# Nanobody changes against a Sphingobacteriaceae phage tail protein

Target, a phage tail protein from Sphingobacteriaceae: MDAIYFNNTPAINYGVVFLEDTYKELRKPAKVKEGLTNNWPDQNGTERDVATRVLETRTLTVPIMVEGTSEADFNLKHQAFVDWIVTAGYFDLKVQRTNRIYRLIYSDVSDYKDYYDHCTFNLILFDDYPHLKTPYA

Starting nanobody, numbered sequentially along its chain: QVQLVESGGGLVQPGGSLRLSCAASGFTFSTAIMNWYRQVPGQGLEWVTSITSGGRTVYADSVKGRFTVSRDNPKSTVSLQMNSLKPEDTGVYYCMAITYASYRVEHWGQGTQVTVSS

Backbone model:
């Protein structure tokens, strides 16, 4: 299992496992911000200014599991992780497999599924620094 | 009081093996997440591996395939089997436990020296 860190802490030390679709979310390119355009009503297509192109914030939908060995253990781990991620502000997600450090901030949760001793859901994270290419190693 | 006592460190030749052990007391071992960290000369404290209460293991890329972590809940011990040791594995190895009683707490052992040298 490949290591992923919240800052300097391995995610597994919060009881968090990143699911496989995490890597495609991390790799997807950012969208270019809309620049100046001319949409002449009597002409086909659009004229675009290409002098400066800048990137929009990425919104990442990162699937995770939080697990314990019992309901009581799960509740404690889940609460500790949620308390941390909601209040963390920007954090570094350090990912060995993509050889990258991502500066992210928590926004929301989607597709939450709760089981007796574990849950799965998507962390909705903003990458406000999509232009940074900080290597992990 | 929580105690973590590492043992099994020593001097070994490159390519050799060592097995570290950590004896735990003073907390519910079976629900703790157990960790090995190391302090390598010239580098900061480095995470080596974790094993969850359910037995899931994760390894740092630098040790993956060479090190194996295991736990024995009845004996309240965690072990680190280190194979194919390299000089860059030299350092002080610490056992660390994460407990979730009232609050998430990290407990650290005193460390055991591992030296890989010809």
């Amino acid at each position: 299992m490949d290591a992923i860190y919240f800052n300097n802490t391995p995610a597994i030390n919060y009881g968090v496992v990143f699911l496989e679709d995490t890597y495609k979310e991390l790799r997807k390119p950012a969208k270019v911000k809309e620049g100046l355009t001319n949409n002449w009503p009597d002409q086909n297509g659009t004229e675009r200014d290409v002098a400066t192109r800048v990137l929009e914030t990425r919104t990442l939908t990162v699937p995770i599991m939080v697990e314990g060995t019992s309901e009581a253990d799960f509740n404690l781990k889940h609460q500790a992780f949620v308390d941390w991620i909601v209040t963390a502000g920007y954090f570094d997600l350090k990912v060995q497999r993509t050889n990258r450090i991502y500066r992210l901030i928590y926004s929301d949760v989607s597709d939450y599924k709760d089981y007796y001793d574990h849950c799965t859901f998507n962390l909705i994270l903003f990458d406000d620094y999509p232009h940074l290419k900080t290597p992990y190693a | 009081q929580v105690q973590l006592v590492e043992s099994g460190g020593g001097l070994v030749q490159p390519g050799g093996s060592l097995r570290l052990s950590c004896a735990a007391s003073g907390f519910t071992f079976s629900t703790a997440i157990m960790n090995w960290y190391r302090q390598v000369p010239g580098q900061g404290l480095e995470w080596v591996t974790s094993i969850t209460s359910g037995g899931r293991t994760v390894y740092a890329d630098s040790v993956k395939g060479r090190f194996t972590v295991s736990r024995d809940n009845p004996k309240s011990t965690v072990s680190l089997q280190m194979n194919s040791l390299k000089p860059e594995d030299t350092g002080v190895y610490y056992c660390m436990a994460i407990t979730y009683a009232s609050y998430r707490v990290e407990h650290w052992g005193q460390g055991t020296q591992v030296t890989v040298s010809s």

All structures and shifts in binding described here are computed predictions, not measurements.

## R56W/R104Y

What happens when R56W/R104Y makes two binder arginines aromatic?

Predicted binding is much weaker than for the starting design, which remains the current lead. Arg56 in CDR2 forms a salt bridge with target Glu67 and lies against Met1, Ile12 and Val17. Arg104 in CDR3 hydrogen-bonds to the target's Asn13 backbone and contacts Tyr14 and Ala80. The mutant cannot be placed reliably, so loss of the polar interactions is only a possible cause.

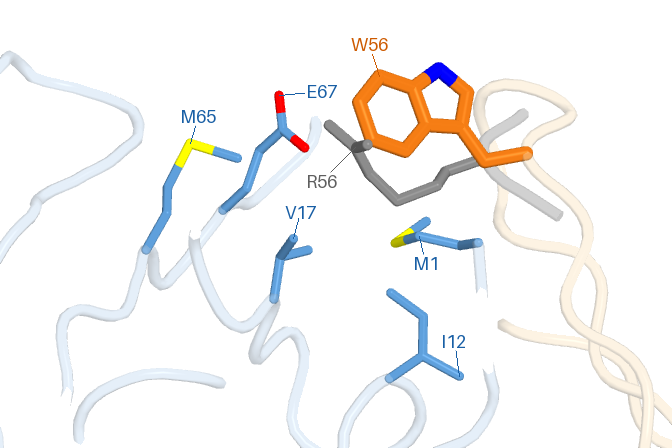
R56W near target Met1, Ile12, Val17 and Glu67, with the old side chain gray, the new one orange and target residues blue. These views use one predicted model apiece and draw its polar contacts as dashes; the description keeps to bonds found in a majority of the models.

## N35H/V58W

How does the binder respond to the larger side chains of N35H/V58W?

It is predicted to bind far more weakly, and both changes are dropped. Asn35 in CDR1 hydrogen-bonds to target Asn13, while Val58 in CDR2 sits against target Met1, Ala3 and Ile12. The rings may crowd these sites, though there is no trustworthy model of the mutant complex to confirm it.

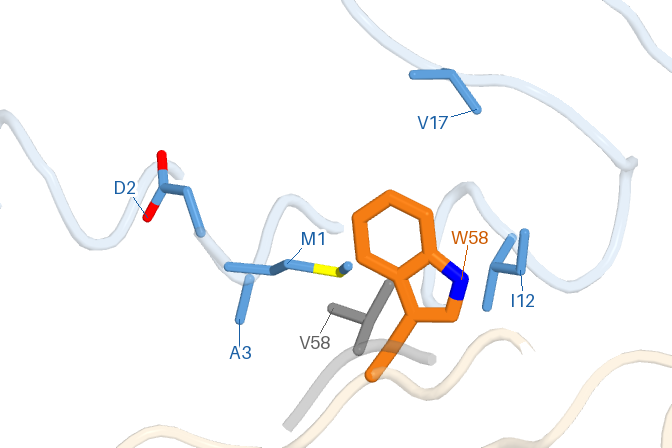
V58W beside target Met1, Ala3 and Ile12.

## G54F/I98L

What does G54F/I98L do to predicted affinity?

The pair is expected to reduce affinity sharply, so the starting design stays. Gly54 in CDR2 only grazes target Thr69, and Ile98 in CDR3 rests on target Asn13. Phenylalanine adds a large ring and leucine moves a branch point. Either could disturb the fit, but the mutant's binding position is too uncertain to tell.

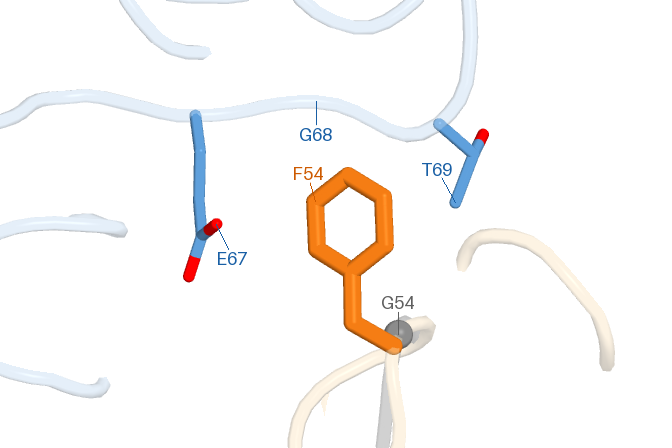
G54F near target Glu67, Gly68 and Thr69.

## Y100F/S102L

Y100F/S102L makes CDR3 more hydrophobic. How does it fare?

This mutant is predicted to bind more tightly and becomes the current lead. Phe100 gives up tyrosine's hydrogen bond to the target's Asn13 backbone but still lies against its helical residues Leu76, Lys77 and Ala80, whose nonpolar parts suit a phenyl ring. Binder position 102 makes no lasting contact before or after. In CDR1, Thr31 gains contact with target Asp73 and a backbone hydrogen bond to Lys77. The binder may sit better against the helix, though neither change can take sole credit.

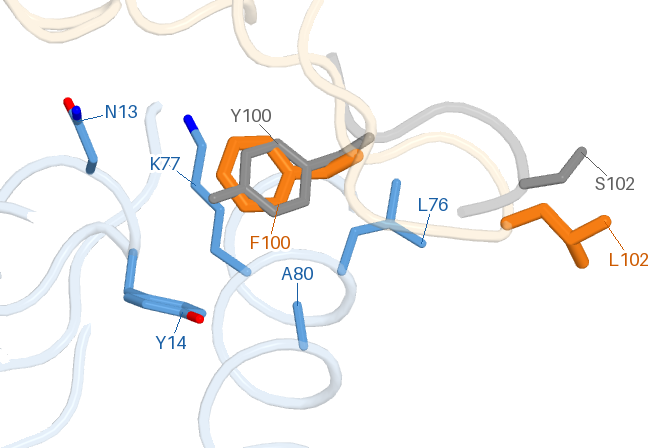
Y100F/S102L with target Asn13, Leu76, Lys77 and Ala80.

## N35L/S53P

What follows when N35L/S53P replaces two small polar residues?

Predicted binding is far weaker, and the current lead is unchanged. In that design, Asn35 in CDR1 hydrogen-bonds to target Asn13, and Ser53 in CDR2 to target Lys77. Neither new side chain can make such a bond, and proline also restricts the backbone. These are plausible causes, but the mutant yields no dependable complex to inspect.

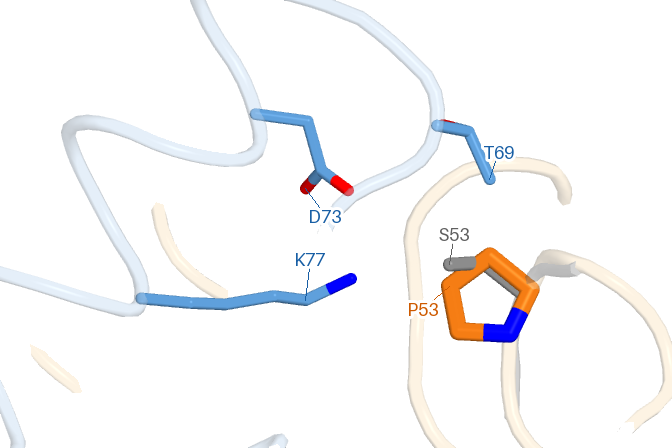
S53P laid onto the earlier design's pose, near target Thr69, Asp73 and Lys77.

## R56Y/R104Y

How do the tyrosines of R56Y/R104Y compare with the arginines?

They are expected to reduce affinity greatly and are not kept. In CDR2, Tyr56 touches target Met1 and Val17 but loses arginine's contact with Ile12 and its salt bridge to Glu67. In CDR3, Tyr104 retains target Tyr14 but loses Ala80 and the hydrogen bond to Asn13's backbone. Binder Val58 also parts from target Ala3. The rings seem to be poor substitutes for arginine's charge and flexible reach at one or both sites.

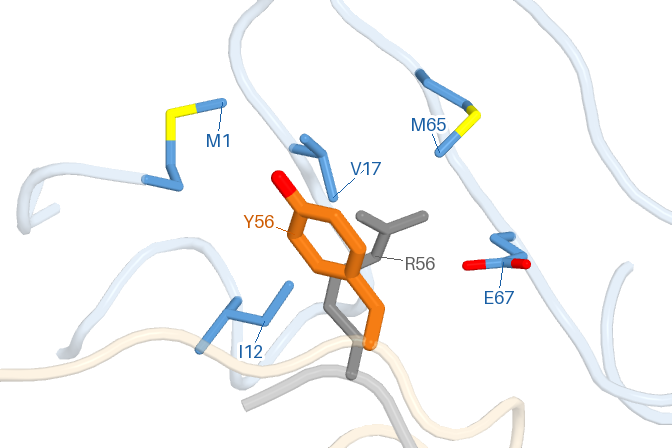
R56Y near target Met1, Ile12, Val17 and Glu67.

## Y59P/I98L

Which way does Y59P/I98L move predicted binding?

The mutant is predicted to bind much more weakly and is set aside. Its contacts do not explain this: position 59 in CDR2 still just brushes target Ala3, and position 98 in CDR3 still meets target Asn13. Proline may strain the backbone. I98L now appears in two unfavorable mutants, but never alone.

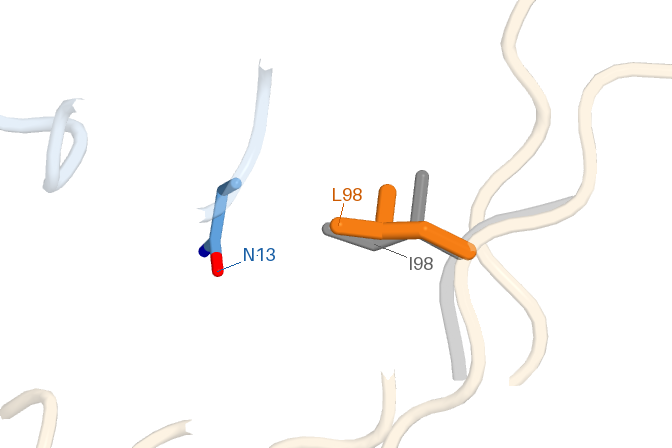
I98L beside target Asn13.

## S53E/V58A

In CDR2, S53E/V58A adds a charge and trims a side chain. What is the net effect?

Predicted binding is about the same, and the current lead stays. Glu53 replaces serine's hydrogen bond to target Lys77 with a salt bridge and contacts Thr69 and Asp73, though Asp73 shares its negative charge. Ala58 keeps target Ile12 but loses Met1 and Ala3. Binder Ser50 gains contact with target Ile12, while binder Thr31 loses target Asp73. The gains and losses may cancel.

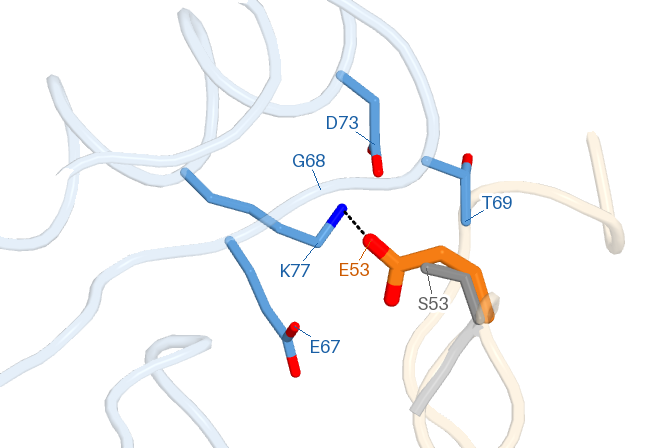
S53E near target Thr69, Asp73 and Lys77.

## R56G/F100L

What comes of shrinking two binder side chains with R56G/F100L?

A large drop in affinity is expected, so neither change carries forward. Glycine in CDR2 cannot supply Arg56's salt bridge to target Glu67 or its packing against Ile12 and Val17. Leucine in CDR3 lacks the flat face that Phe100 presents to target Leu76, Lys77 and Ala80. Either loss could matter, and the mutant has no reliably modelled position on the target.

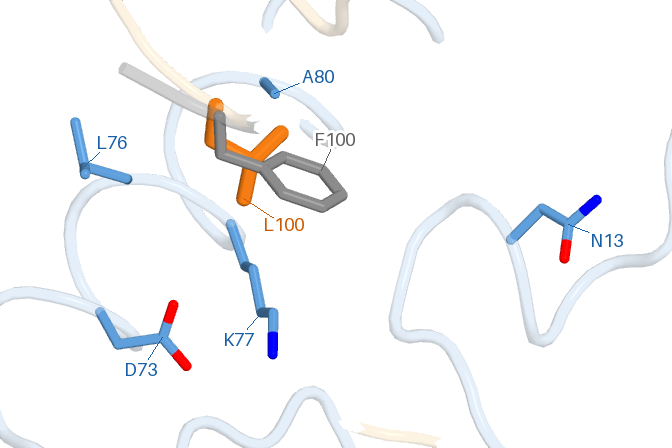
F100L with target Leu76, Lys77 and Ala80.

## T31D/F100Y

T31D/F100Y puts an acid in CDR1 and returns tyrosine to CDR3. What results?

Predicted binding is much weaker, and the mutant is discarded. Tyr100 regains its hydrogen bond to the target's Asn13 backbone and keeps the helix contacts. Asp31 retains the backbone hydrogen bond to target Lys77 and adds a hydrogen bond to Thr69, but it places a negative charge against Asp73, where threonine is neutral. Repulsion, the cost of stripping water from tyrosine's hydroxyl, or both may outweigh the added bonds.

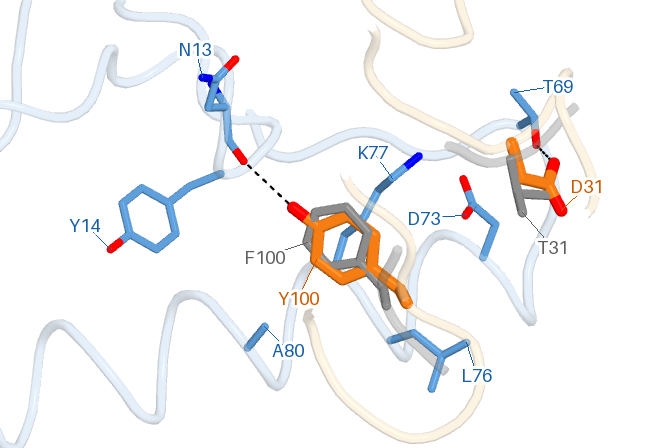
T31D/F100Y with target Asn13, Thr69, Asp73 and Lys77.

## T99R/R104P

How does T99R/R104P, which adds one CDR3 arginine and removes another, affect the binder?

It is predicted to bind far more weakly, leaving the current lead in place. Thr99 has no consistent target partner, whereas Arg104 engages the target's Asn13 backbone, Tyr14 and Ala80. Proline cannot donate Arg104's hydrogen bond and may reshape the loop. With the mutant's placement uncertain, the part played by Arg99 is unknown.

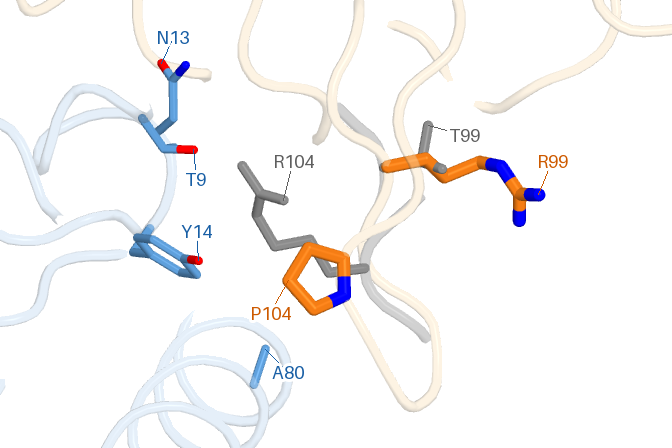
T99R/R104P near target Asn13, Tyr14 and Ala80.

## T52S/G54L

T52S/G54L removes a methyl group in CDR2 and adds a side chain nearby. What is the effect?

The pair is expected to enhance affinity, and this mutant becomes the current lead. Ser52 touches target Ile12 just as threonine does. Where Gly54 hardly reaches target Thr69, Leu54 lies across Glu67, Gly68 and Thr69, at the junction of a strand and a loop. Binder Arg56 also gains packing against target Glu67. Leucine's wider coverage is a likely explanation, although the two changes are not tested separately.

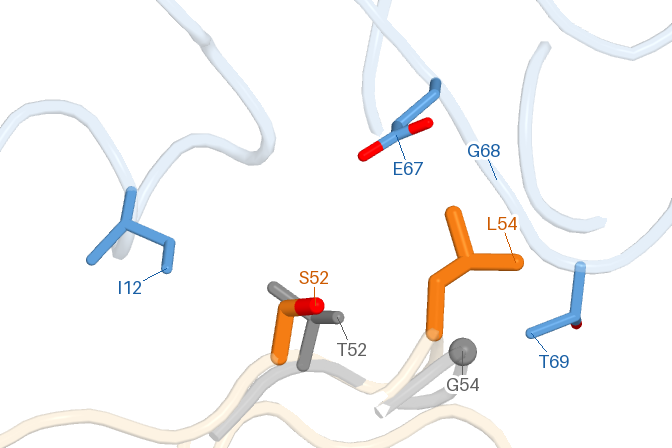
T52S/G54L with target Ile12, Glu67, Gly68 and Thr69.

## I33V/I98T

What happens when I33V/I98T shortens isoleucines in CDR1 and CDR3?

Predicted affinity is essentially unchanged, and the changes are not adopted. Val33 keeps target Asn13 and trades Lys77 for Ile12. Thr98 stays against target Asn13 and adds a hydrogen bond to it, but binder Ser50 loses its own. Elsewhere, binder Tyr59 gains a backbone hydrogen bond to target Gln96, binder Phe100 reaches target Tyr14, and binder Asp61 nears the like-charged target Asp2. These exchanges appear to balance.

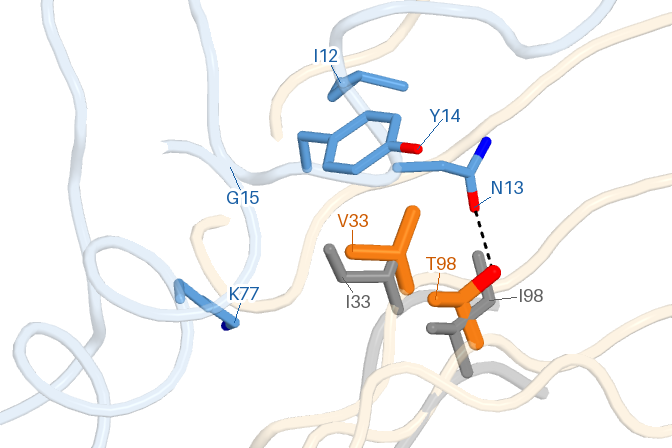
I33V/I98T near target Ile12, Asn13 and Lys77.

## S53A/F100N

How does S53A/F100N compare with the current lead?

Its predicted binding is far weaker, so it is dropped. Ala53 in CDR2 loses serine's hydrogen bond to target Lys77 and only skims the surface. In CDR3, Phe100 rests on target Lys77 and Ala80 in the current lead, but Asn100 finds no stable partner. Binder Ala101 instead meets target Leu76 and Lys77, binder Leu102 meets target Gln79, and binder Arg56 loses target Val17. CDR3 seems to shift without making up for the missing ring and hydrogen bond.

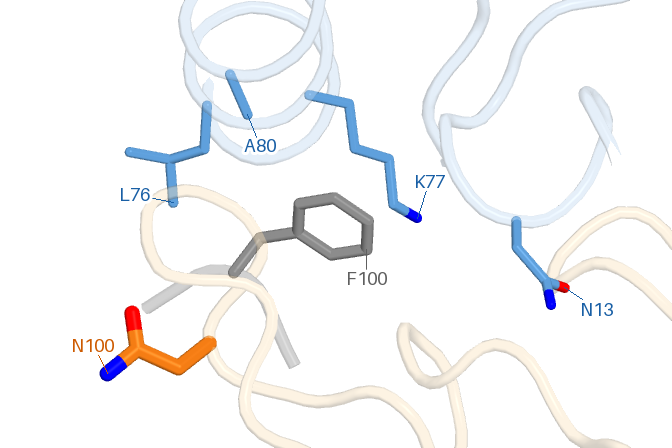
F100N with target Leu76, Lys77 and Ala80.

## F100H/R104G

What is expected from F100H/R104G, with both changes in CDR3?

The mutant is predicted to bind much more weakly, and the current lead stands. Histidine is smaller and more polar than the phenylalanine lying against target Lys77 and Ala80. Glycine removes the side chain that reaches the target's Tyr14 and the backbone of Asn13. Both could loosen CDR3's hold, though no credible complex emerges to show how.

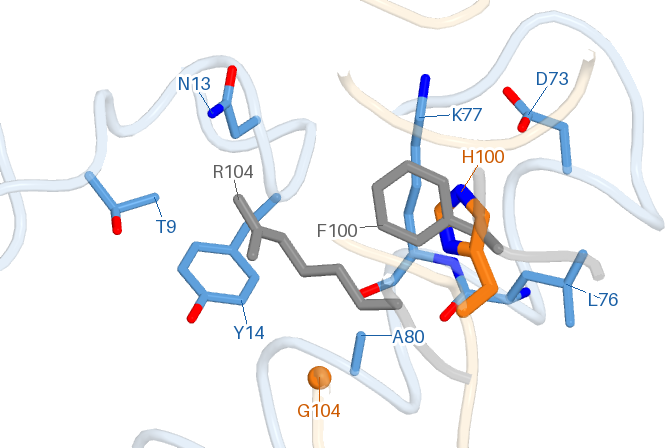
F100H/R104G near target Asn13, Tyr14, Lys77 and Ala80.

## What this target wants from a binder

The best design overall carries T52S/G54L/Y100F/S102L and is predicted to bind far more tightly than the starting nanobody, in a confidently modelled complex.

Its sequence: QVQLVESGGGLVQPGGSLRLSCAASGFTFSTAIMNWYRQVPGQGLEWVTSISSLGRTVYADSVKGRFTVSRDNPKSTVSLQMNSLKPEDTGVYYCMAITFALYRVEHWGQGTQVTVSS

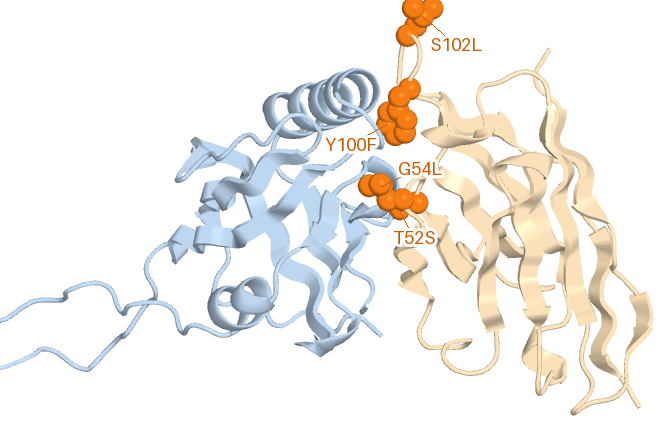
The whole final complex, with the target pale blue, the binder pale orange and side chains that differ from the start as orange spheres.

The predictions favor a binder that surrounds target Asn13, with hydrogen bonds from its own Asn35, Ser50 and Arg104 and packing from Ile33 and Ile98. Along the target helix bearing Asp73, Lys77 and Ala80, they favor a nonpolar aromatic ring at binder position 100, a neutral residue at 31 and a polar partner for the lysine at 53.

Near target Glu67, the preferred binder residues are a positively charged Arg56 and an aliphatic Leu54, the latter together with a small Ser52. Binder Val58 and framework Trp47 cover hydrophobic surface around target Ala3, while framework Asp61 and Lys64 pair with target Gln96 and Asp2, respectively.

S53E/V58A and I33V/I98T are tolerated without predicted gain. Because every change comes paired with another, the cautions are inferences: the predictions disfavor replacing binder Asn35, Arg56 or Arg104, putting smaller or more polar residues at 100, placing an acid at 31 or leucine at 98, adding bulky rings at 54 or 58, and introducing proline at 53, 59 or 104.